Student: The target is the STAS domain of Arabidopsis thaliana sulfate transporter 3.1: QYPSSRTVPGILILEIDAPIYFANASYLRERIIRWIDEEEERVKQSGESSLQYIILDMSAVGNIDTSGISMMVEIKKVIDRRALKLVLSNPKGEVVKKLTRSKFIGDHLGKEWMFLTVGEAVEAC

The starting minibinder is: SSQEEAEAREIQLFLLAVFIILKQAEENGPPDWDKQYKRNVRLTRKYFRESPKLAKQALKEVKKLVKKVRAQYEAEKAAQ

Predicted complex (target, then binder):
């Protein structure tokens, strides 16, 4: 059943359905990287548009700790090395506060790439 | 209901993907907005092909989104 993923040309959409903290951060990192690897292979075989964006749906993420933030930094670095772009979707307020306070927003991800709704994305541009 | 919330979330995620597609088109030069509108309408029907209800709802939102992004683009270029 899980994990859940969907695709649109050039875009991989991944749902995170658990809090991101010490006990599962390493597992989630490995699963996200595996999804990216599998999608890159799939588009190569099919001849579809190359992958360019990863959307992480964070609507089901209730909390994040310092290990989870470190995992997000690691994922951002992996995504950057592959010439992909990371987009965060629907993080809850407590998660937004922690990502902002830790400087993940700002140092690693511009705030224009974190959205509560598509309307907010349009307004930010 | 929780099913209605899940359906709304699915449409919002898809709209975000459409927004990204439109912003990419802007980076590659002046977009052909009629082509982008038709492309994203077709993509919406394909993505939601197993749910006519969601397809109808998403099409309404995609059409509004493309028109809004186009309007923002044209306003930004007129100010330059």
């Amino acid at each position: 059943q899980y994990p859940s993923s969907r695709t649109v040309p050039g875009i991989l959409i991944l749902e995170i359905d658990a809090p991101i903290y010490f006990a599962n951060a390493s597992y989630l990192r490995e699963r996200i990287i595996r999804w990216i690897d599998e999608e890159e292979e799939r588009v190569k075989q099919s001849g579809e548009s190359s992958l360019q964006y990863i959307i992480l749906d964070m609507s089901a993420v209730g909390n994040i700790d310092t290990s989870g933030i470190s995992m997000m930094v690691e994922i951002k670095k992996v995504i950057d090395r592959r010439a992909l772009k990371l987009v965060l979707s629907n993080p809850k307020g407590e998660v937004v506060k922690k990502l902002t306070r830790s400087k993940f927003i700002g140092d690693h991800l511009g705030k224009e790439w974190m959205f509560l709704t598509v309307g907010e994305a349009v307004e930010a541009c | 209901s929780s099913q209605e919330e899940a359906e709304a979330r699915e449409i919002q995620l898809f709209l975000l993907a459409v927004f990204i597609i439109l912003k990419q088109a802007e980076e590659n030069g002046p977009p052909d907005w009629d082509k982008q509108y038709k492309r994203n309408v077709r993509l919406t029907r394909k993505y939601f092909r197993e749910s006519p209800k969601l397809a109808k709802q998403a099409l309404k939102e995609v059409k509004k989104l493309v028109k809004k992004v186009r309007a923002q683009y044209e306003a930004e270029k007129a100010a330059q």

Tutor: Every structure, gain, loss and neutral result here is computed, not measured.

Student: The first trial makes binder mutations Arg9→Ser and Leu13→Lys. Arg9 grazes target Ser59, and Leu13 rests on target Ile13 and Asp57. What's the predicted effect on binding?

Tutor: Negative, so the start remains the baseline. Ser9 hydrogen-bonds to target Asp57 and Ser59, and Lys13 forms salt bridges with target Glu15 and Asp57. These may not repay the cost of stripping water from polar groups.

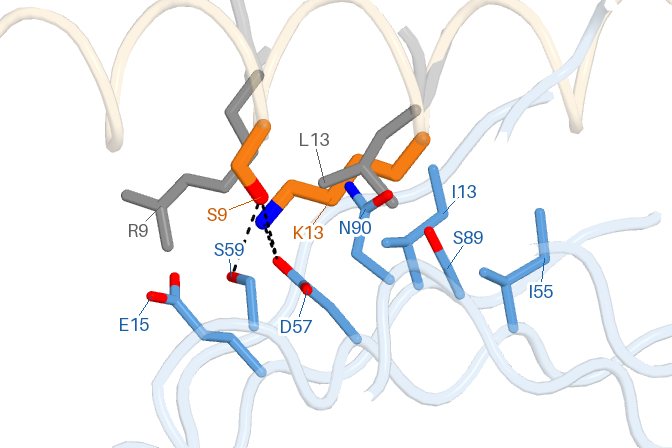
Leu13→Lys and Arg9→Ser near target Glu15, Asp57 and Ser59, with old side chains gray, new ones orange and target residues blue. Dashes in these pictures mark polar contacts in a single prediction; the text follows the consensus of the predictions, so the two can differ.

Student: Binder Ile20 sits against target Ile11, Tyr53 and Ile55, while binder Lys68 touches target Val122 and pairs with Glu123. Do Ile20→Trp and Lys68→Leu reduce binding?

Tutor: Yes, predicted binding falls sharply, with no reliable pose. Tryptophan may overfill that hydrophobic patch, and leucine cannot keep the salt bridge.

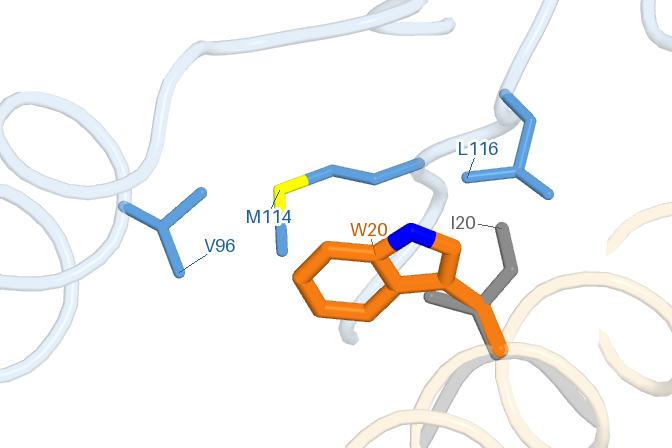
Ile20→Trp, with the old binder overlaid on the new pose, near target Val96, Met114 and Leu116.

Student: Binder Phe14 touches target Val8, while binder Val69 has no steady contact. I'd welcome your opinion on whether Phe14→Leu with Val69→Trp pushes affinity up or down.

Tutor: Down, in the prediction. Leu14 scarcely reaches target Val8, and Trp69 finds no partner, so thinner packing may be responsible.

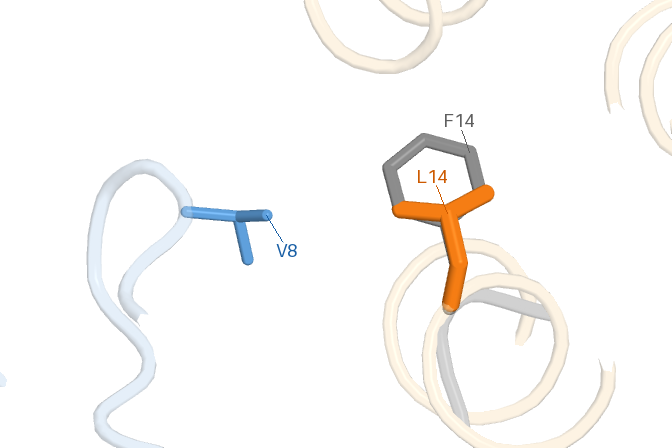
Phe14→Leu beside target Val8.

Student: Binder Gln24 hydrogen-bonds to target Gln52 and touches Tyr53; binder Tyr47 lies against target Arg6 and Val8. Would Gln24→Thr with Tyr47→Glu disrupt binding?

Tutor: Yes, modelled binding is severely disrupted, and the pose is uncertain. Both replacements are smaller and probably sacrifice packing.

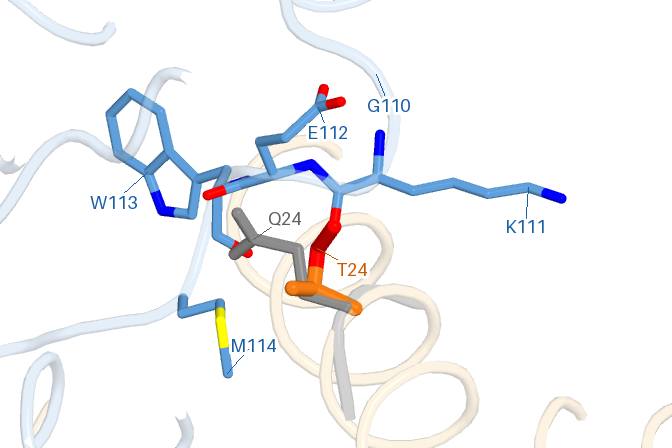
Gln24→Thr, with the old binder overlaid on the new pose, near target Lys111, Glu112 and Trp113.

Student: What's the effect of Ile20→Leu, where the binder's first helix meets target Ile11, Tyr53 and Ile55?

Tutor: Slightly positive, as computed, and it becomes the baseline. Leucine keeps those partners, and its different branching may fit a little better.

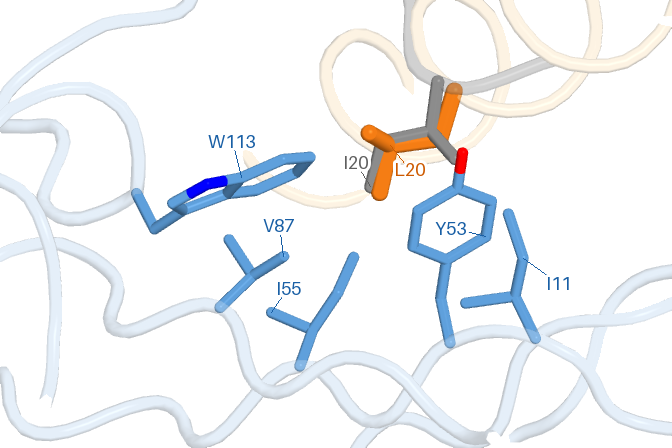
Ile20→Leu among target Ile11, Tyr53 and Ile55.

Student: Binder Gln12 leans on target Thr117. Does Gln12→Asn reduce binding?

Tutor: Yes, it reduces predicted binding. Asn12 hydrogen-bonds to the backbone of target Leu116 and Val118, but binder Phe14, Ala17 and Lys23 lose contacts. The shorter side chain may shift the helix.

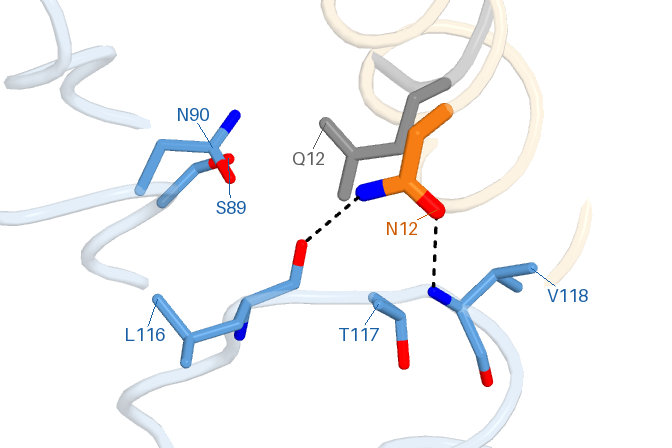
Gln12→Asn near target Leu116, Thr117 and Val118.

Student: Binder Arg9 now hydrogen-bonds to target Ser59, and binder Leu20 covers the target's Ile11 patch. Do Arg9→Ser and Leu20→Val push affinity up or down?

Tutor: Far down, by prediction, with no dependable pose. Valine may underfill the patch, though losing arginine could also contribute.

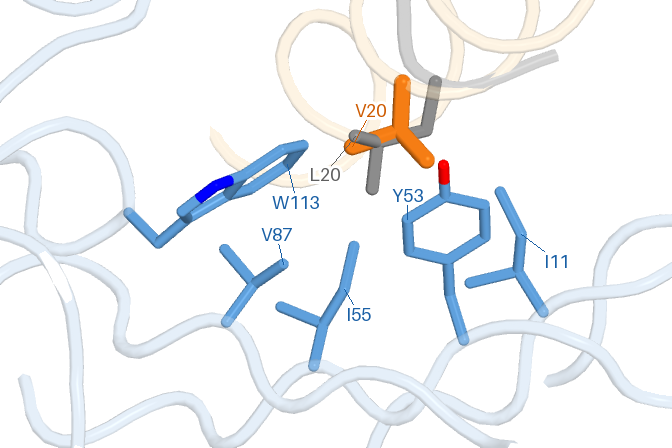
Leu20→Val with target Ile11, Tyr53 and Ile55.

Student: Would Leu20→Met, on that same patch, disrupt binding together with Glu27→Trp? Glu27 only brushes target Tyr53 and Lys85.

Tutor: Yes, computed binding suffers greatly, and no clear pose emerges. Flexible methionine or bulky tryptophan may fit poorly, but their effects can't be separated.

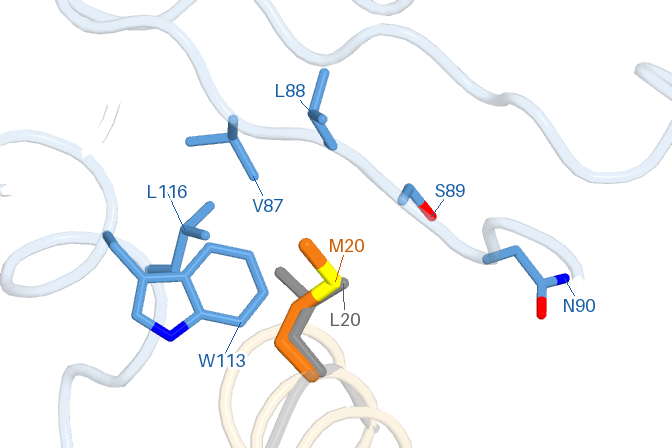
Leu20→Met, with the old binder overlaid on the new pose, near target Val87, Trp113 and Leu116.

Student: On the binder's third helix, Gln72 hardly reaches target Val122. What's the effect of Gln72→Met?

Tutor: Neutral, in the prediction, so the baseline stays. Met72 settles against target Val122 and Cys125, but contacts lost along the first helix may offset that.

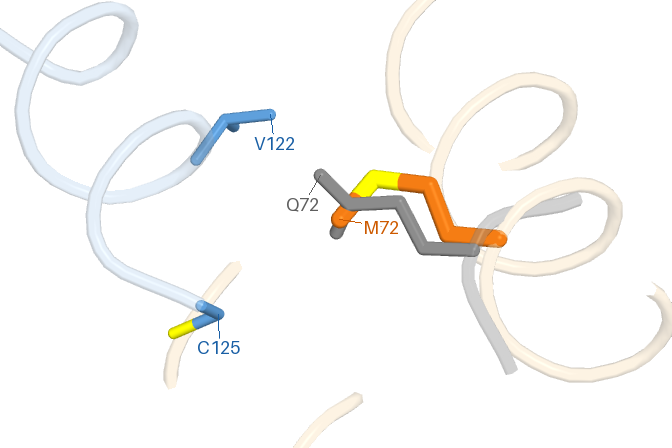
Gln72→Met beside target Val122 and Cys125.

Student: Does Gln12→Asn reduce binding when paired with Ala55→Gln? Gln12 touches target Thr117, and Ala55 has no lasting contact.

Tutor: No, predicted binding holds, though neither mutation is kept. Asn12 retains target Thr117 and bonds to Val118's backbone, while Gln55 stays unengaged. The contacts don't explain why this fares better than Asn12 alone.

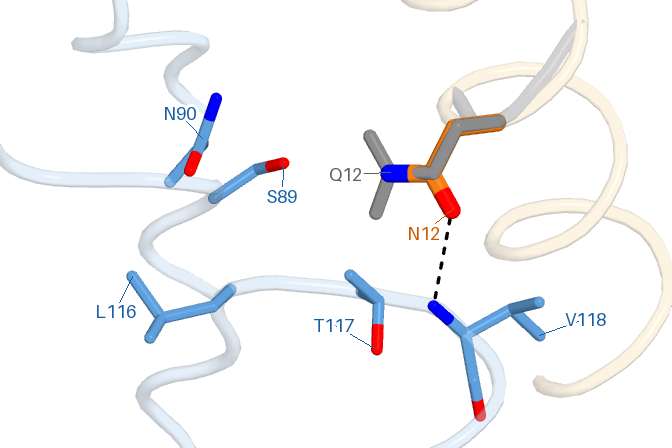
Gln12→Asn beside target Thr117 and Val118.

Student: Binder Phe19 covers target Ala121, Val122 and Cys125. Does Phe19→Lys move affinity up or down?

Tutor: Neither direction, the prediction suggests, so Phe19 stays. Lys19 keeps those partners, adds target Ala124 and bonds to the backbone of Ala121 and Val122. Its hydrocarbon stem probably stands in for the ring.

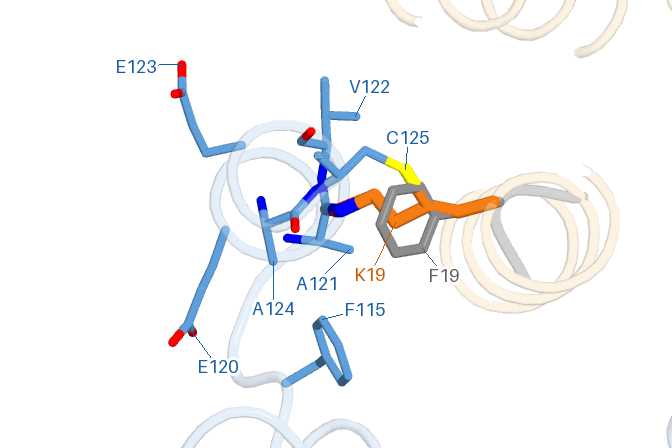
Phe19→Lys near target Ala121, Val122, Ala124 and Cys125.

Student: Would Arg9→Ser alone disrupt binding, given arginine's hydrogen bond to target Ser59?

Tutor: Yes, modelled binding weakens. Ser9 only skims target Asp57 and Ser59, suggesting that arginine's reach is useful.

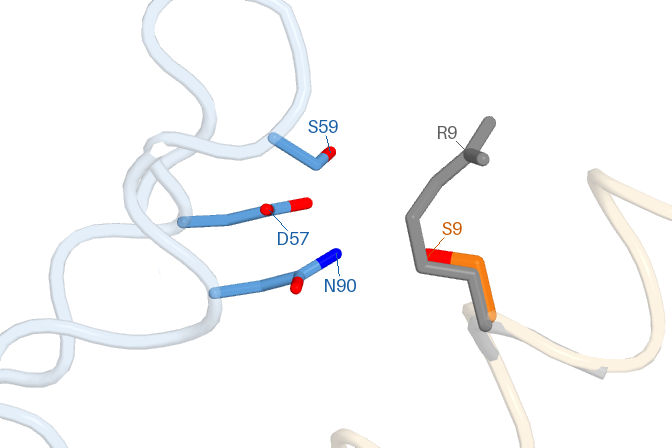
Arg9→Ser near target Asp57, Ser59 and Asn90.

Student: Binder Leu15 rests on target Val118. What's the effect of Leu15→Tyr?

Tutor: Negative, as predicted binding goes. Tyr15 reaches target Val118 and Val122, but binder Leu65 loses its hold on Val118, perhaps crowded out by the ring.

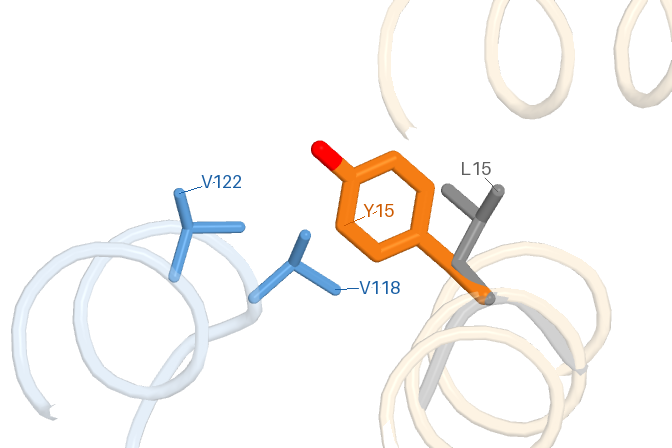
Leu15→Tyr beside target Val118 and Val122.

Student: Do Phe19→Asp and Leu20→Tyr reduce binding? The old residues cover the target's Val122 and Ile11 patches, respectively.

Tutor: Yes, predicted binding drops steeply, leaving no trustworthy pose. A short, charged side chain and a large polar ring probably suit these nonpolar surfaces poorly.

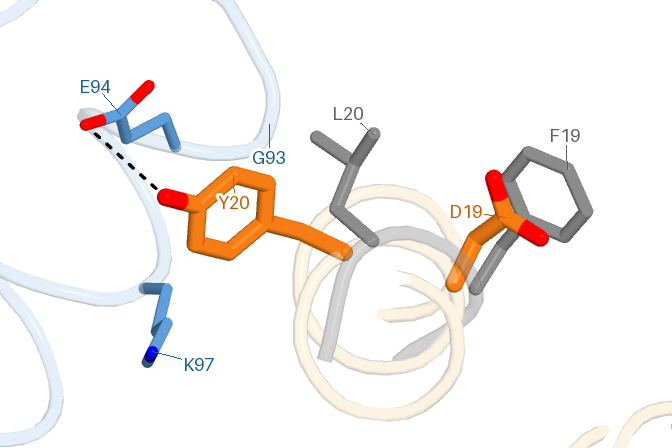
Leu20→Tyr and Phe19→Asp, with the old binder overlaid on the new pose, near target Gly93, Glu94 and Lys97.

Student: Binder Gln24 touches and hydrogen-bonds to target Gln52, while binder Gln72 grazes target Val122. In your opinion, do Gln24→Met and Gln72→Lys push affinity up or down?

Tutor: Up, in the prediction, and both join the baseline. Met24 nestles against target Ile11, Gln52 and Tyr53, plausibly extending the hydrophobic contact beside binder Leu20. Lys72 bonds to target Val122's backbone. Either or both could supply the gain.

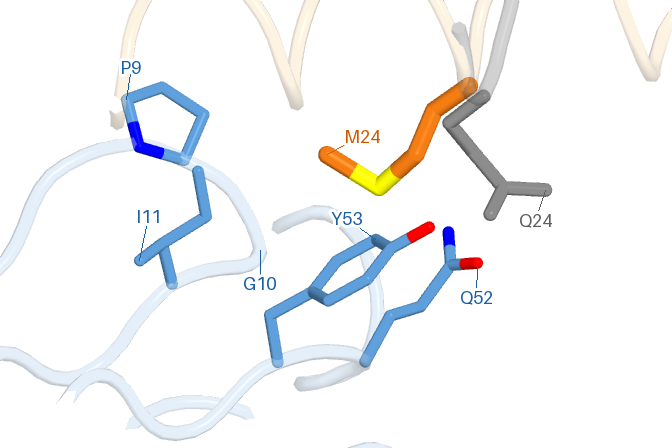
Gln24→Met among target Ile11, Gln52 and Tyr53.

Student: Binder Leu13 lies against target Ile13 and Asp57, and binder Asn28 has no steady partner. Would Leu13→Thr with Asn28→Lys disrupt binding?

Tutor: No, the pair enhances predicted binding and becomes the baseline. Thr13 hydrogen-bonds to target Asp57, Ser89 and Asn90, while Lys28 makes no stable contact. A small hydroxyl-bearing side chain seems to suit this polar cluster.

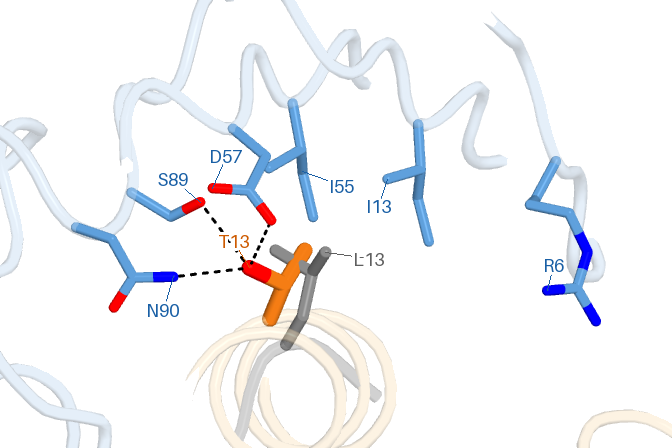
Leu13→Thr near target Asp57, Ser89 and Asn90.

Student: What's the effect of Thr13→Leu alone, at that cluster of target Asp57, Ser89 and Asn90?

Tutor: Negative, as computed. Leucine returns to target Ile13 and Asp57 without the hydrogen bonds. Because binder Lys28 remains, this isolates threonine's benefit.

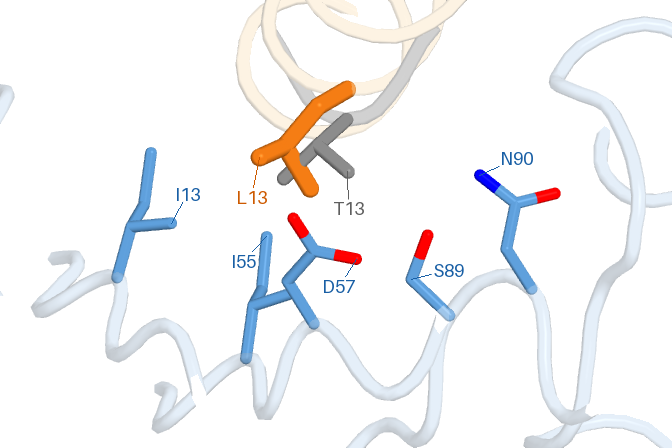
Thr13→Leu near target Ile13, Asp57 and Ser89.

Student: Binder Gln12 now bonds to target Leu116's backbone and touches Thr117; binder Glu76 brushes target Cys125. Do Gln12→Asn and Glu76→Lys reduce binding?

Tutor: No, modelled binding holds, and the baseline is unchanged. Asn12 adds bonds to target Asn90 and Val118's backbone. Lys76 has no steady contact, and binder Lys72 loses its bond to target Cys125, possibly cancelling the gain.

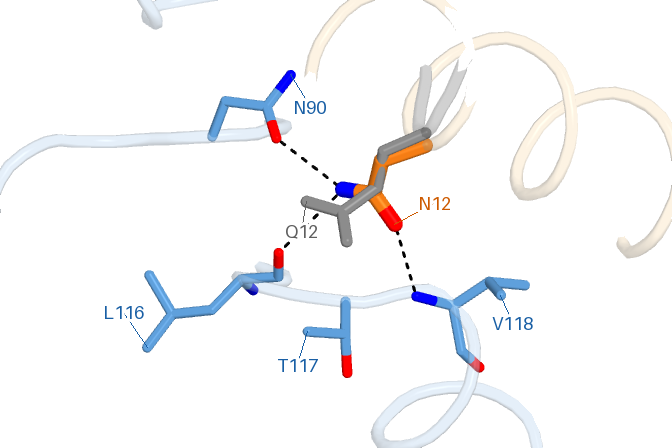
Gln12→Asn near target Asn90, Leu116 and Val118.

Student: Binder Thr13 bonds to the target's polar cluster, and binder Leu15 meets target Val118. Do Thr13→His and Leu15→Val send affinity up or down?

Tutor: Far down, by prediction. His13 touches target Ile13 and bonds to Asp57, but no longer to Ser89 or Asn90. Val15 still meets target Val118. Histidine may be too bulky for the cluster, though valine could share the blame.

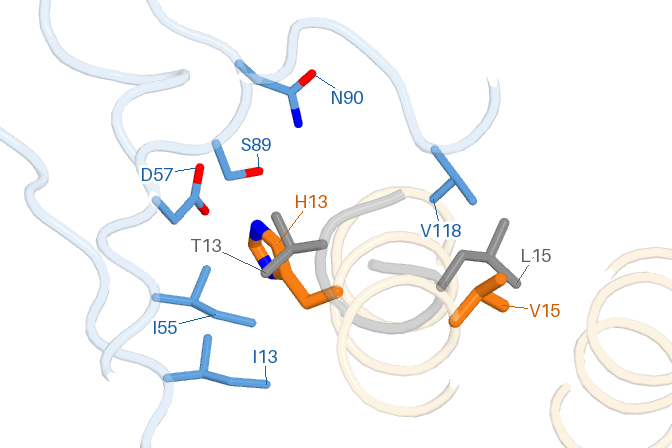
Thr13→His and Leu15→Val with target Asp57, Ser89, Asn90 and Val118.

Student: Which design ranks best overall?

Tutor: The one carrying Leu13→Thr, Ile20→Leu, Gln24→Met, Asn28→Lys and Gln72→Lys. It is predicted to bind far better than the start, with a confidently modelled interface: SSQEEAEAREIQTFLLAVFLILKMAEEKGPPDWDKQYKRNVRLTRKYFRESPKLAKQALKEVKKLVKKVRAKYEAEKAAQ

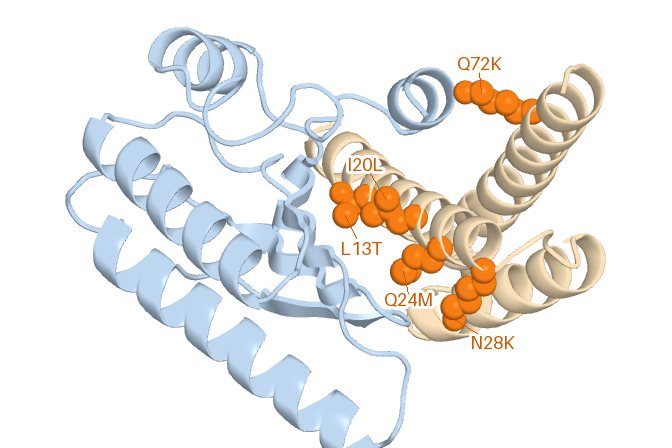
The final complex, with the target pale blue, the binder pale orange and side chains that differ from the start as orange spheres.

Student: What does this target want from a binder?

Tutor: The predictions favor a first helix with a polar stretch followed by a hydrophobic one. Binder Arg9 reaches target Ser59 and Asn90, binder Gln12 bonds to target Leu116's backbone, and binder Thr13 offers a hydroxyl to target Asp57, Ser89 and Asn90.

Further along, binder Leu15 and Leu16 cover target Val118, Val87 and Phe115, and binder Leu20 and Met24 fill the patch around target Ile11 and Tyr53. Binder position 19 accepts phenylalanine or lysine's long stem. From the other helices, Tyr47 lies over target Arg6 and Val8, and Lys72 bonds to the target backbone around Val122.

The predictions disfavor serine at binder position 9, leucine at 13 and tyrosine at 15, and asparagine at 12 brings no gain. Lysine or histidine at 13, and valine, methionine or aromatics at 20, also look risky, though they appear only alongside other mutations. Extra hydrogen bonds or salt bridges are no guarantee of improvement when packing is lost elsewhere.